# Side-chain swaps in a minibinder against Rhizobium RepC

Target, replication initiation protein RepC from Rhizobium (possibly a single domain): MPDDDIVNVSLPLLRSALVHLSQMVPEVFDHWAVFRSSGGLLCRLCYVNPQVYQEAVEVLGQDLAIVALALTAERNADGSVLNPGGYLRELINRRRQGTLRLSRSLFGMASSIRKVH

Starting design, a 72-residue minibinder: EEEEEDEFDLAEYFEEKREGLNEDTKEEFKREVRIMKRAFDLRIKRLGDPKRLTKRQREQYEAFQEAEEFLQ

Predicted starting complex, target first:
Amino acid sequence: MPDDDIVNVSLPLLRSALVHLSQMVPEVFDHWAVFRSSGGLLCRLCYVNPQVYQEAVEVLGQDLAIVALALTAERNADGSVLNPGGYLRELINRRRQGTLRLSRSLFGMASSIRKVH
Amino acid sequence: EEEEEDEFDLAEYFEEKREGLNEDTKEEFKREVRIMKRAFDLRIKRLGDPKRLTKRQREQYEAFQEAEEFLQ
């Protein structure tokens, strides 16, 4: 079960942290209902086998799974992840071990995006 | 029986979508191809070398070209 990891994840945070997805498909972050239904599209955008995402939904629950998938797609798009299917499986494994910290990752990404002037 | 790891095959996906098209689904397929091509192009521009695509990237590029020609 997600503990407090998702409670602070908002659509504005997701837009701020996931800048490449926001450029490619901004409408995904318009409403949580749209975001929750975007798993198929996001899998295709980062070439993740939908069966891996289905496992994510089973282990993480729908809301944490779609956030994990969006993070995977973003990191694939920005080049930090070359094997997105493997990355998503690692997030699933971290959840099984109780070490998954998605909100912390998202806040870190949002902070690092702020323009330096 | 063990299952091998499946990777997403873009060309097979587009072929299946083309085979299932009708007037109601053609615009959605066109939109999807546009979105995925934009994501592919941004990835190559940011991370890759458009003059030196990997084998996987070349296969994906060809799948996009085929889908775009079909949708002309």

The target site includes helical stretches bearing His20, Gln23, Met24, Arg44, Leu45 and Asn76 to Asp78, with Val25, Tyr47 and Gly79 in loops. The binder lays its second helix across this surface, while its opening loop and other two helices meet target Arg44 or Tyr47.

All structures and binding effects here are inferred by computation, not observed in experiments. Each design is made from, and compared with, the working design, meaning the best so far.

## 1. p.Ile35Ala + p.Arg43Lys + p.Leu47Phe

This design is inferior by the score and is set aside. Before the swaps, binder Ile35 touches target Val25, binder Arg43 hydrogen-bonds to target Asn76, and binder Leu47 rests on target Asp78 and Gly79. Afterward, no reliable binding arrangement emerges. Disturbing three contacts along helix 2 may be too much, but their effects cannot be separated.

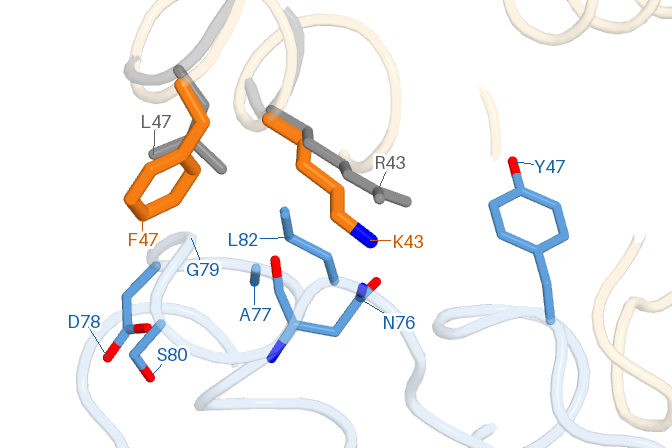
Binder p.Arg43Lys + p.Leu47Phe laid onto the earlier pose near target Asn76, Asp78 and Gly79, with old side chains gray, new ones orange and target residues blue. Only one of the repeated predictions is pictured each time, with dashes for its possible hydrogen bonds; some don't hold up in repeat predictions, and the text doesn't count them.

## 2. p.Leu42Ala + p.Leu47Tyr + p.Arg56Asn

The combination is inferior by the score, and its placement is uncertain. Binder Leu42 and Arg56 originally just graze target Met24 and Tyr47, respectively. An aromatic ring at binder position 47 may crowd target Asp78 and Gly79, though the accompanying swaps could also be responsible.

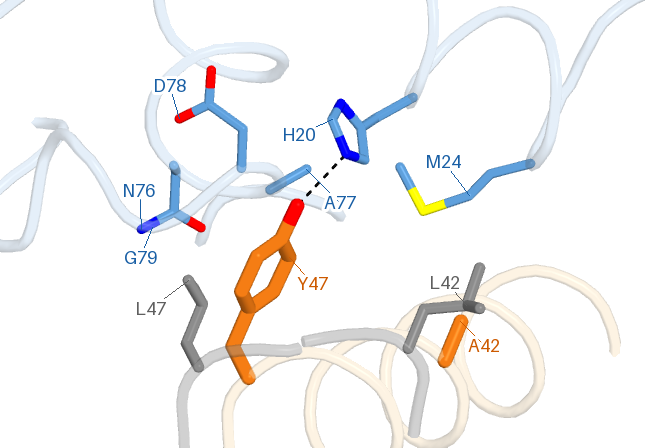
Binder p.Leu47Tyr + p.Leu42Ala, with target His20, Met24, Asp78 and Gly79.

## 3. p.Tyr61Lys

By the score, this design is level with the working design. Neither tyrosine nor lysine at this helix 3 position keeps in contact with the target, which probably explains the tolerance. The swap is not kept.

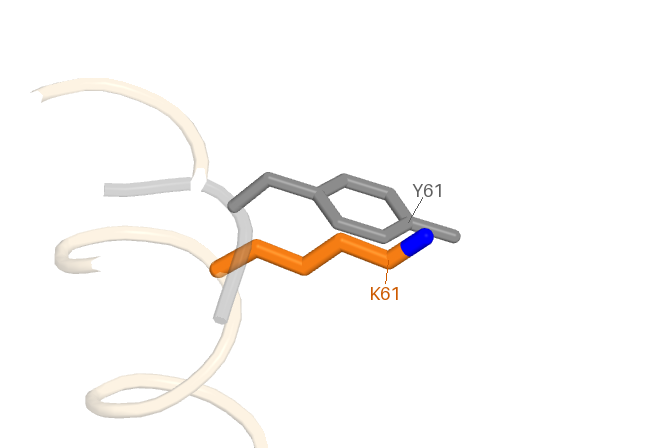
Binder p.Tyr61Lys, with no target residue close enough to draw.

## 4. p.Glu15Ala

The score is essentially unchanged. Binder position 15, in helix 1, has no lasting target contact before or after, so its negative charge appears dispensable. The starting sequence remains the working design.

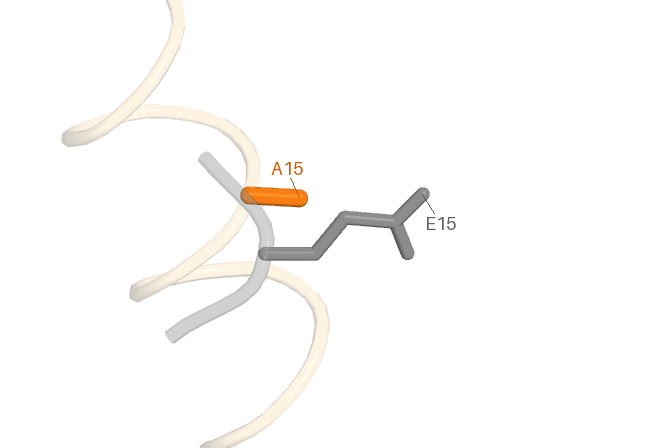
Binder p.Glu15Ala, with no target residue in range.

## 5. p.Phe8Gly + p.Tyr13Val + p.Leu47Ile

These swaps give a design that is inferior by the score and cannot be placed with confidence. They remove binder Phe8, which lies against target Arg44 and Tyr47, and binder Tyr13, which both touches and hydrogen-bonds to that arginine. Losing two rings plausibly strips away useful packing, although the altered branching at binder position 47 may contribute.

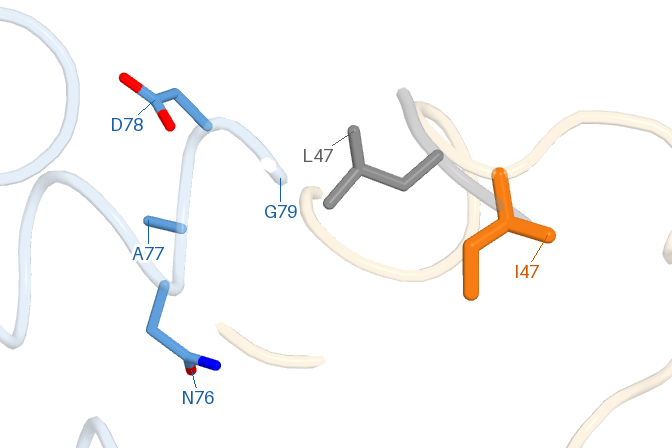
Binder p.Leu47Ile laid onto the earlier pose beside target Asp78 and Gly79.

## 6. p.Ala39Ser + p.Pro50Glu + p.Gln60Arg

This design is far superior by the score and becomes the working design. Binder Ser39 meets target Met24 as alanine did, binder Arg60 in helix 3 inherits glutamine's contact with target Tyr47, and binder loop position 50 still has no regular partner.

Elsewhere, binder Asp6 and Phe8 gain backbone-to-backbone hydrogen bonds with target Asn49 and Tyr47, respectively. Binder Arg46 bonds to the backbone of target Ala77 and stops packing on target His20, while binder Glu32 and Met36 lose packing against target Arg44. Arginine can interact favorably with an aromatic ring, and replacing proline frees a backbone, but no single swap can be credited.

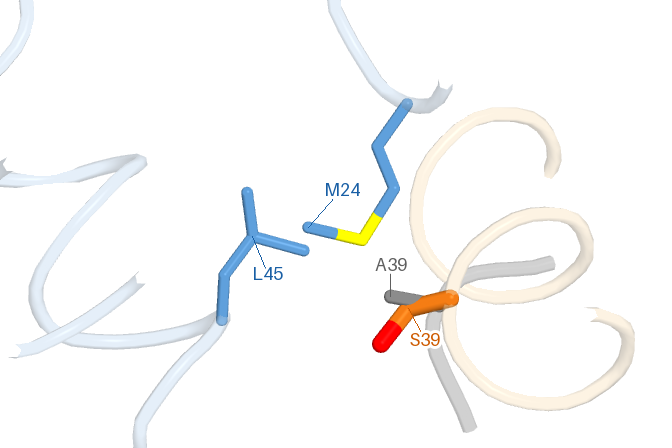
Binder p.Ala39Ser beside target Met24 and Leu45.

## 7. p.Arg46Ala

The score shows this design to be superior, and the swap is carried forward. In helix 2, binder Arg46 hydrogen-bonds to the backbone of target Ala77 and Asp78; alanine gives up those bonds but still touches Asp78. Binder Leu42 trades target Gln23 for His20, and binder Glu32 and Met36 regain packing on target Arg44. The smaller side chain may let the helix settle better, outweighing the lost bonds.

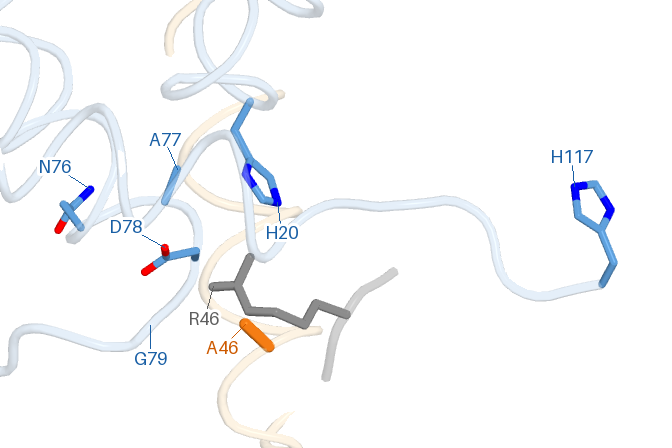
Binder p.Arg46Ala, with target His20, Ala77 and Asp78.

## 8. p.Glu3Phe + p.Glu5Met + p.Phe64Leu

The result is far inferior by the score and is dropped. Binder positions 3, in the opening loop, and 64, in helix 3, lose faint contacts with target Asn83 and Tyr47, while binder Met5 gains a backbone hydrogen bond to target Asn49. Farther away, binder Arg43 loses contacts with target Asn76 and Ala77, and binder Leu42 leaves target His20. The cost may be indirect and cannot be assigned to one swap.

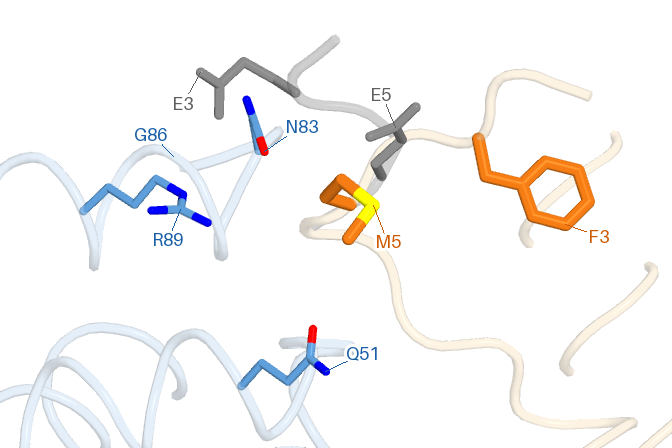
Binder p.Glu5Met + p.Glu3Phe, with target Gln51, Asn83 and Arg89.

## 9. p.Glu5Pro

By the score, this design is far inferior and is not kept. Binder Glu5 only brushes target Asn49, and proline has no persistent partner. Binder Glu32 and Met36 lose packing on target Arg44, and binder Leu42 moves from target His20 to Gln23. The small local change does not explain so large a drop.

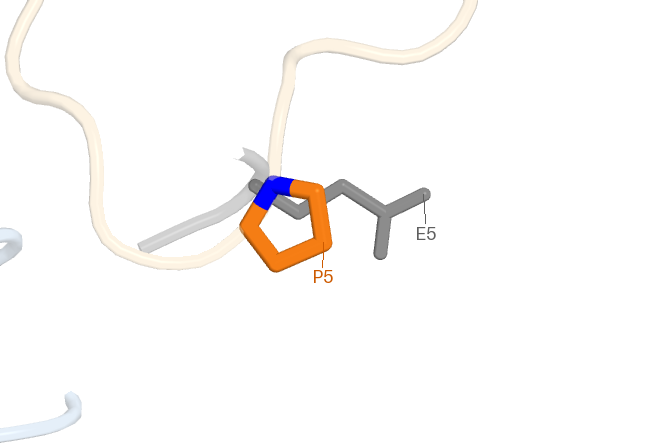
Binder p.Glu5Pro, with no target residue near enough to show.

## 10. p.Arg38Gln

This design is on a par with the working design, which stays. In helix 2, binder Gln38 loses arginine's hydrogen bond to target Gln23 but still lies against target Met24, so packing may be what counts here. The backbone bonds from binder Asp6 and Phe8 to the target also disappear without evident cost.

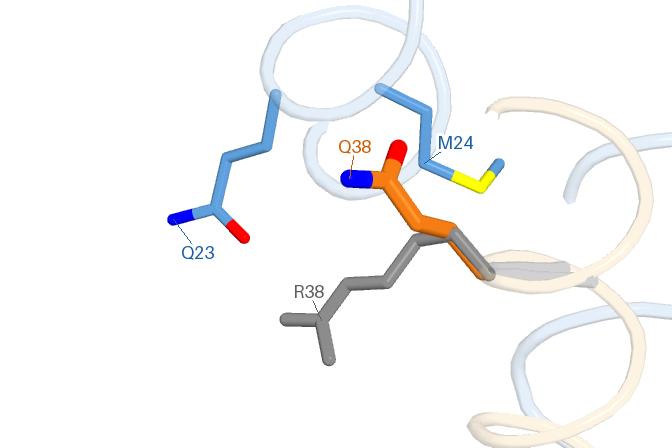
Binder p.Arg38Gln beside target Gln23 and Met24.

## 11. p.Glu5Pro + p.Arg38Gln + p.Arg52Asn

The score barely moves, and the working design stands. Binder Gln38 again keeps target Met24 and loses target Gln23, while binder loop residues Pro5 and Asn52 make no sustained target contact. Proline's penalty in design 9 therefore seems to depend on context; the contacts do not establish what offsets it.

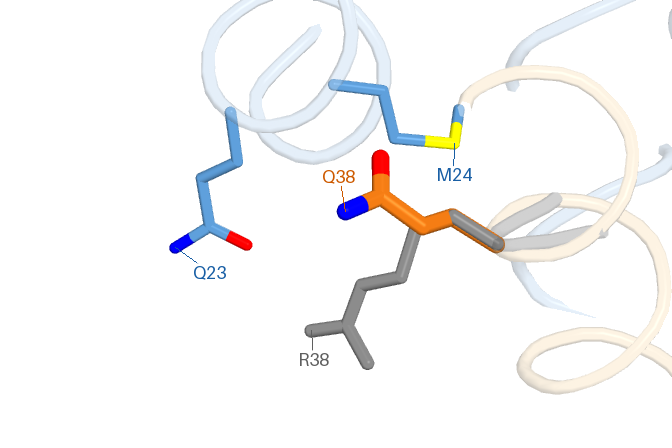
Binder p.Arg38Gln in this combination, with target Gln23 and Met24.

## 12. p.Arg43Leu

Leucine here is inferior by the score and is rejected. Binder Arg43 hydrogen-bonds to the backbone of target Asn76, Val81 and Leu82 and nestles against target Asn76 and Ala77. Leucine merely skims target Ala77 and Gly79, and binder Leu47 loses its contact with Gly79. This stretch of target backbone probably favors a long side chain with several hydrogen-bond donors.

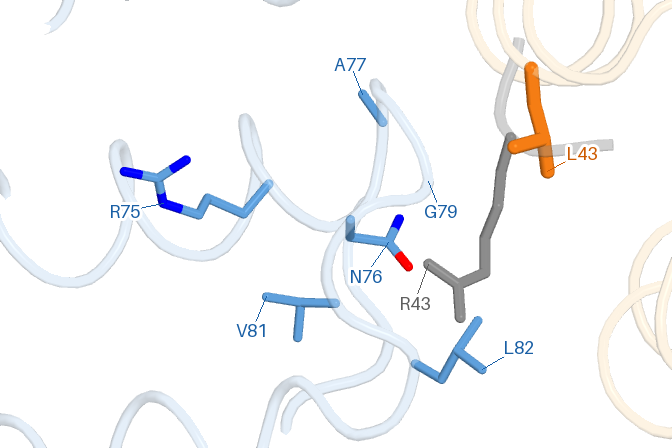
Binder p.Arg43Leu among target Asn76, Ala77, Gly79, Val81 and Leu82.

## 13. p.Phe40Lys

This swap is far inferior by the score and is discarded. Binder Phe40, in helix 2, hardly reaches target Tyr47, and lysine has no stable target contact. Yet the binder shifts position, and its Leu42 and Arg43 lose packing on target His20 and Asn76, respectively. Phenylalanine may support the binder's own fold in a way that a charged side chain cannot.

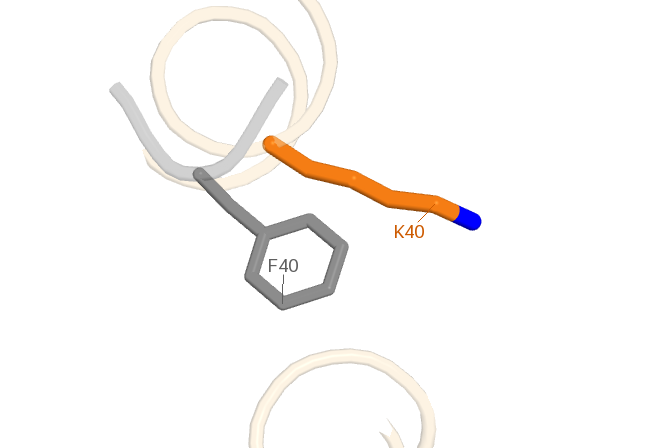
Binder p.Phe40Lys, with the old binder laid onto the new pose and no target residue close enough to draw.

## 14. p.Glu3Tyr + p.Glu32Tyr + p.Ile35Val

Together these are far inferior by the score and are not retained. Binder Tyr32 touches target Leu41 and Arg44 and bonds to the arginine's backbone, but forfeits glutamate's salt bridge to it. Binder Val35 keeps isoleucine's contacts with target Val25 and Leu45, while binder Tyr3 loses a marginal one with target Asn83. The missing charge pair is a plausible cause, though it is not isolated.

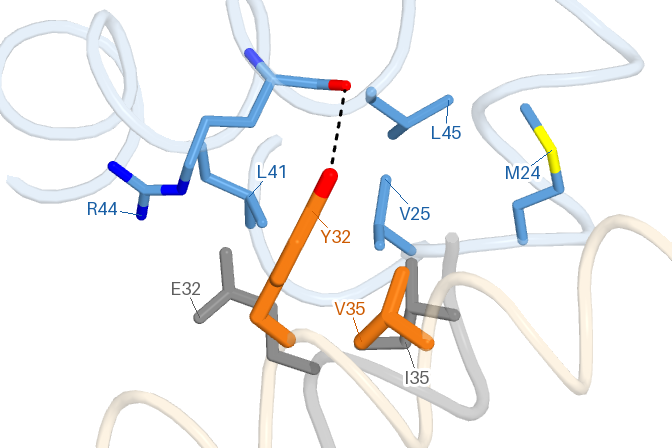
Binder p.Glu32Tyr + p.Ile35Val, with target Val25, Leu41, Arg44 and Leu45.

## 15. p.Arg60Phe

Phenylalanine leaves the design far inferior by the score, so arginine stays. Binder Arg60 lies against target Tyr47, whereas the variant has no dependable modelled position on the target. A rigid, uncharged ring may be a poor substitute for arginine's flexible reach.

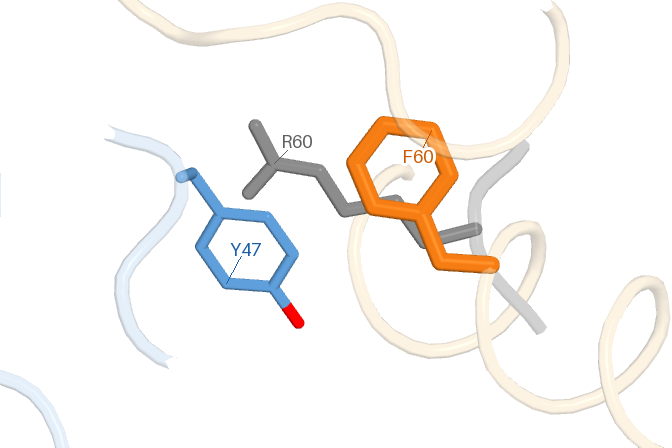
Binder p.Arg60Phe beside target Tyr47.

## 16. p.Glu32Gln

The design is inferior by the score and is set aside. Binder Gln32 hydrogen-bonds to target Arg44 but lacks glutamate's salt bridge and packing. Binder Met36 also loses contact with target Arg44 and Leu45. Because the two side chains are similar in size, the negative charge probably matters, consistent with design 14.

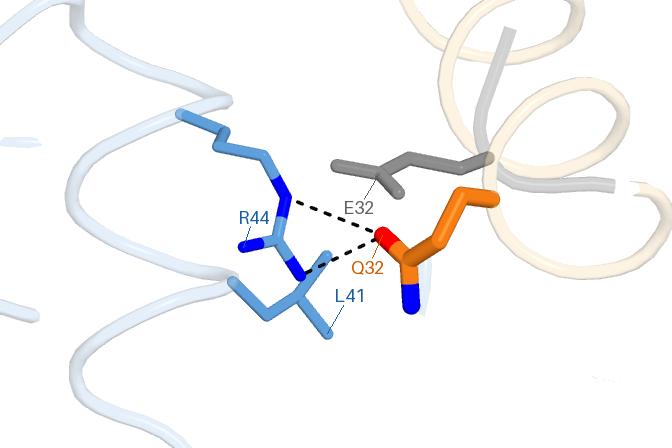
Binder p.Glu32Gln beside target Leu41 and Arg44.

## 17. p.Arg60His

By the score, histidine is far inferior, and it is not adopted. Binder His60 still meets target Tyr47, but binder Leu10 loses that tyrosine, binder Asp6 loses its backbone bond to target Asn49, and binder Leu42 leaves target His20. Taken with design 15, this suggests that touching Tyr47 is not enough, and that arginine's length or charge helps seat the binder.

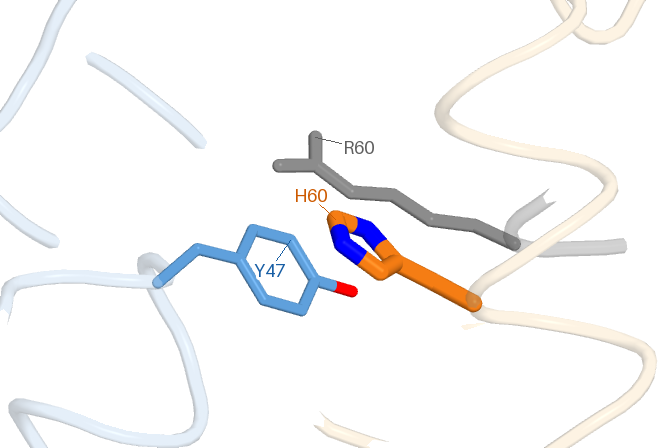
Binder p.Arg60His beside target Tyr47.

## The resulting binder

Design 7 is the best overall, carrying p.Ala39Ser + p.Arg46Ala + p.Pro50Glu + p.Gln60Arg. It is far superior to the start by the score, and its interface is predicted with confidence.

Final sequence: EEEEEDEFDLAEYFEEKREGLNEDTKEEFKREVRIMKRSFDLRIKALGDEKRLTKRQRERYEAFQEAEEFLQ

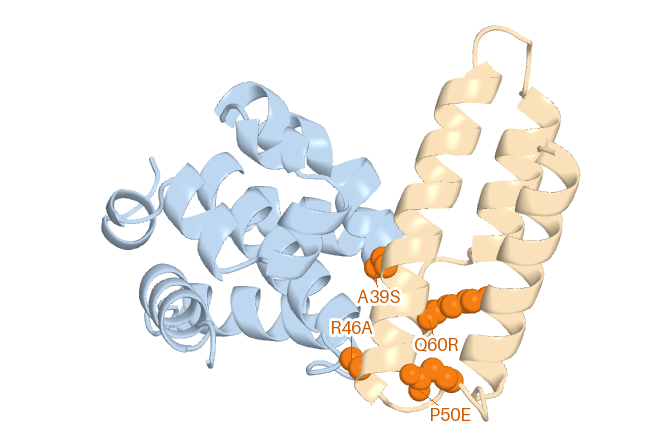
The whole final complex, with the target pale blue, the binder pale orange and side chains that differ from the start as orange spheres.

## What this target wants from a binder

Around target Arg44, the predictions favor a negative charge at binder position 32, accompanied by binder Phe8, Tyr13 and Met36. At target Tyr47, they favor binder Arg60 over phenylalanine or histidine, with binder Phe8 and Leu10 alongside. The target backbone at Asn76, Val81 and Leu82 is better served by arginine's hydrogen bonds than by leucine at binder position 43, while binder position 46 does better with small alanine than with arginine.

Binder Ile35, Ser39, Leu42 and Leu47 complete the modelled helix 2 contacts with target Val25, Met24, His20 and Gly79, respectively, and Ser39 also bonds to the backbone of target Leu45. These binder positions were changed only in combinations, so their individual preferences remain uncertain.

The predictions tolerate the swaps tried at binder positions 15, 38 and 61. They argue against neutralizing binder Glu32, putting either tested ring at position 60, replacing Phe40 with lysine, or introducing Pro5 alone. Those last two cases show that a residue with little target contact can still strongly affect predicted binding.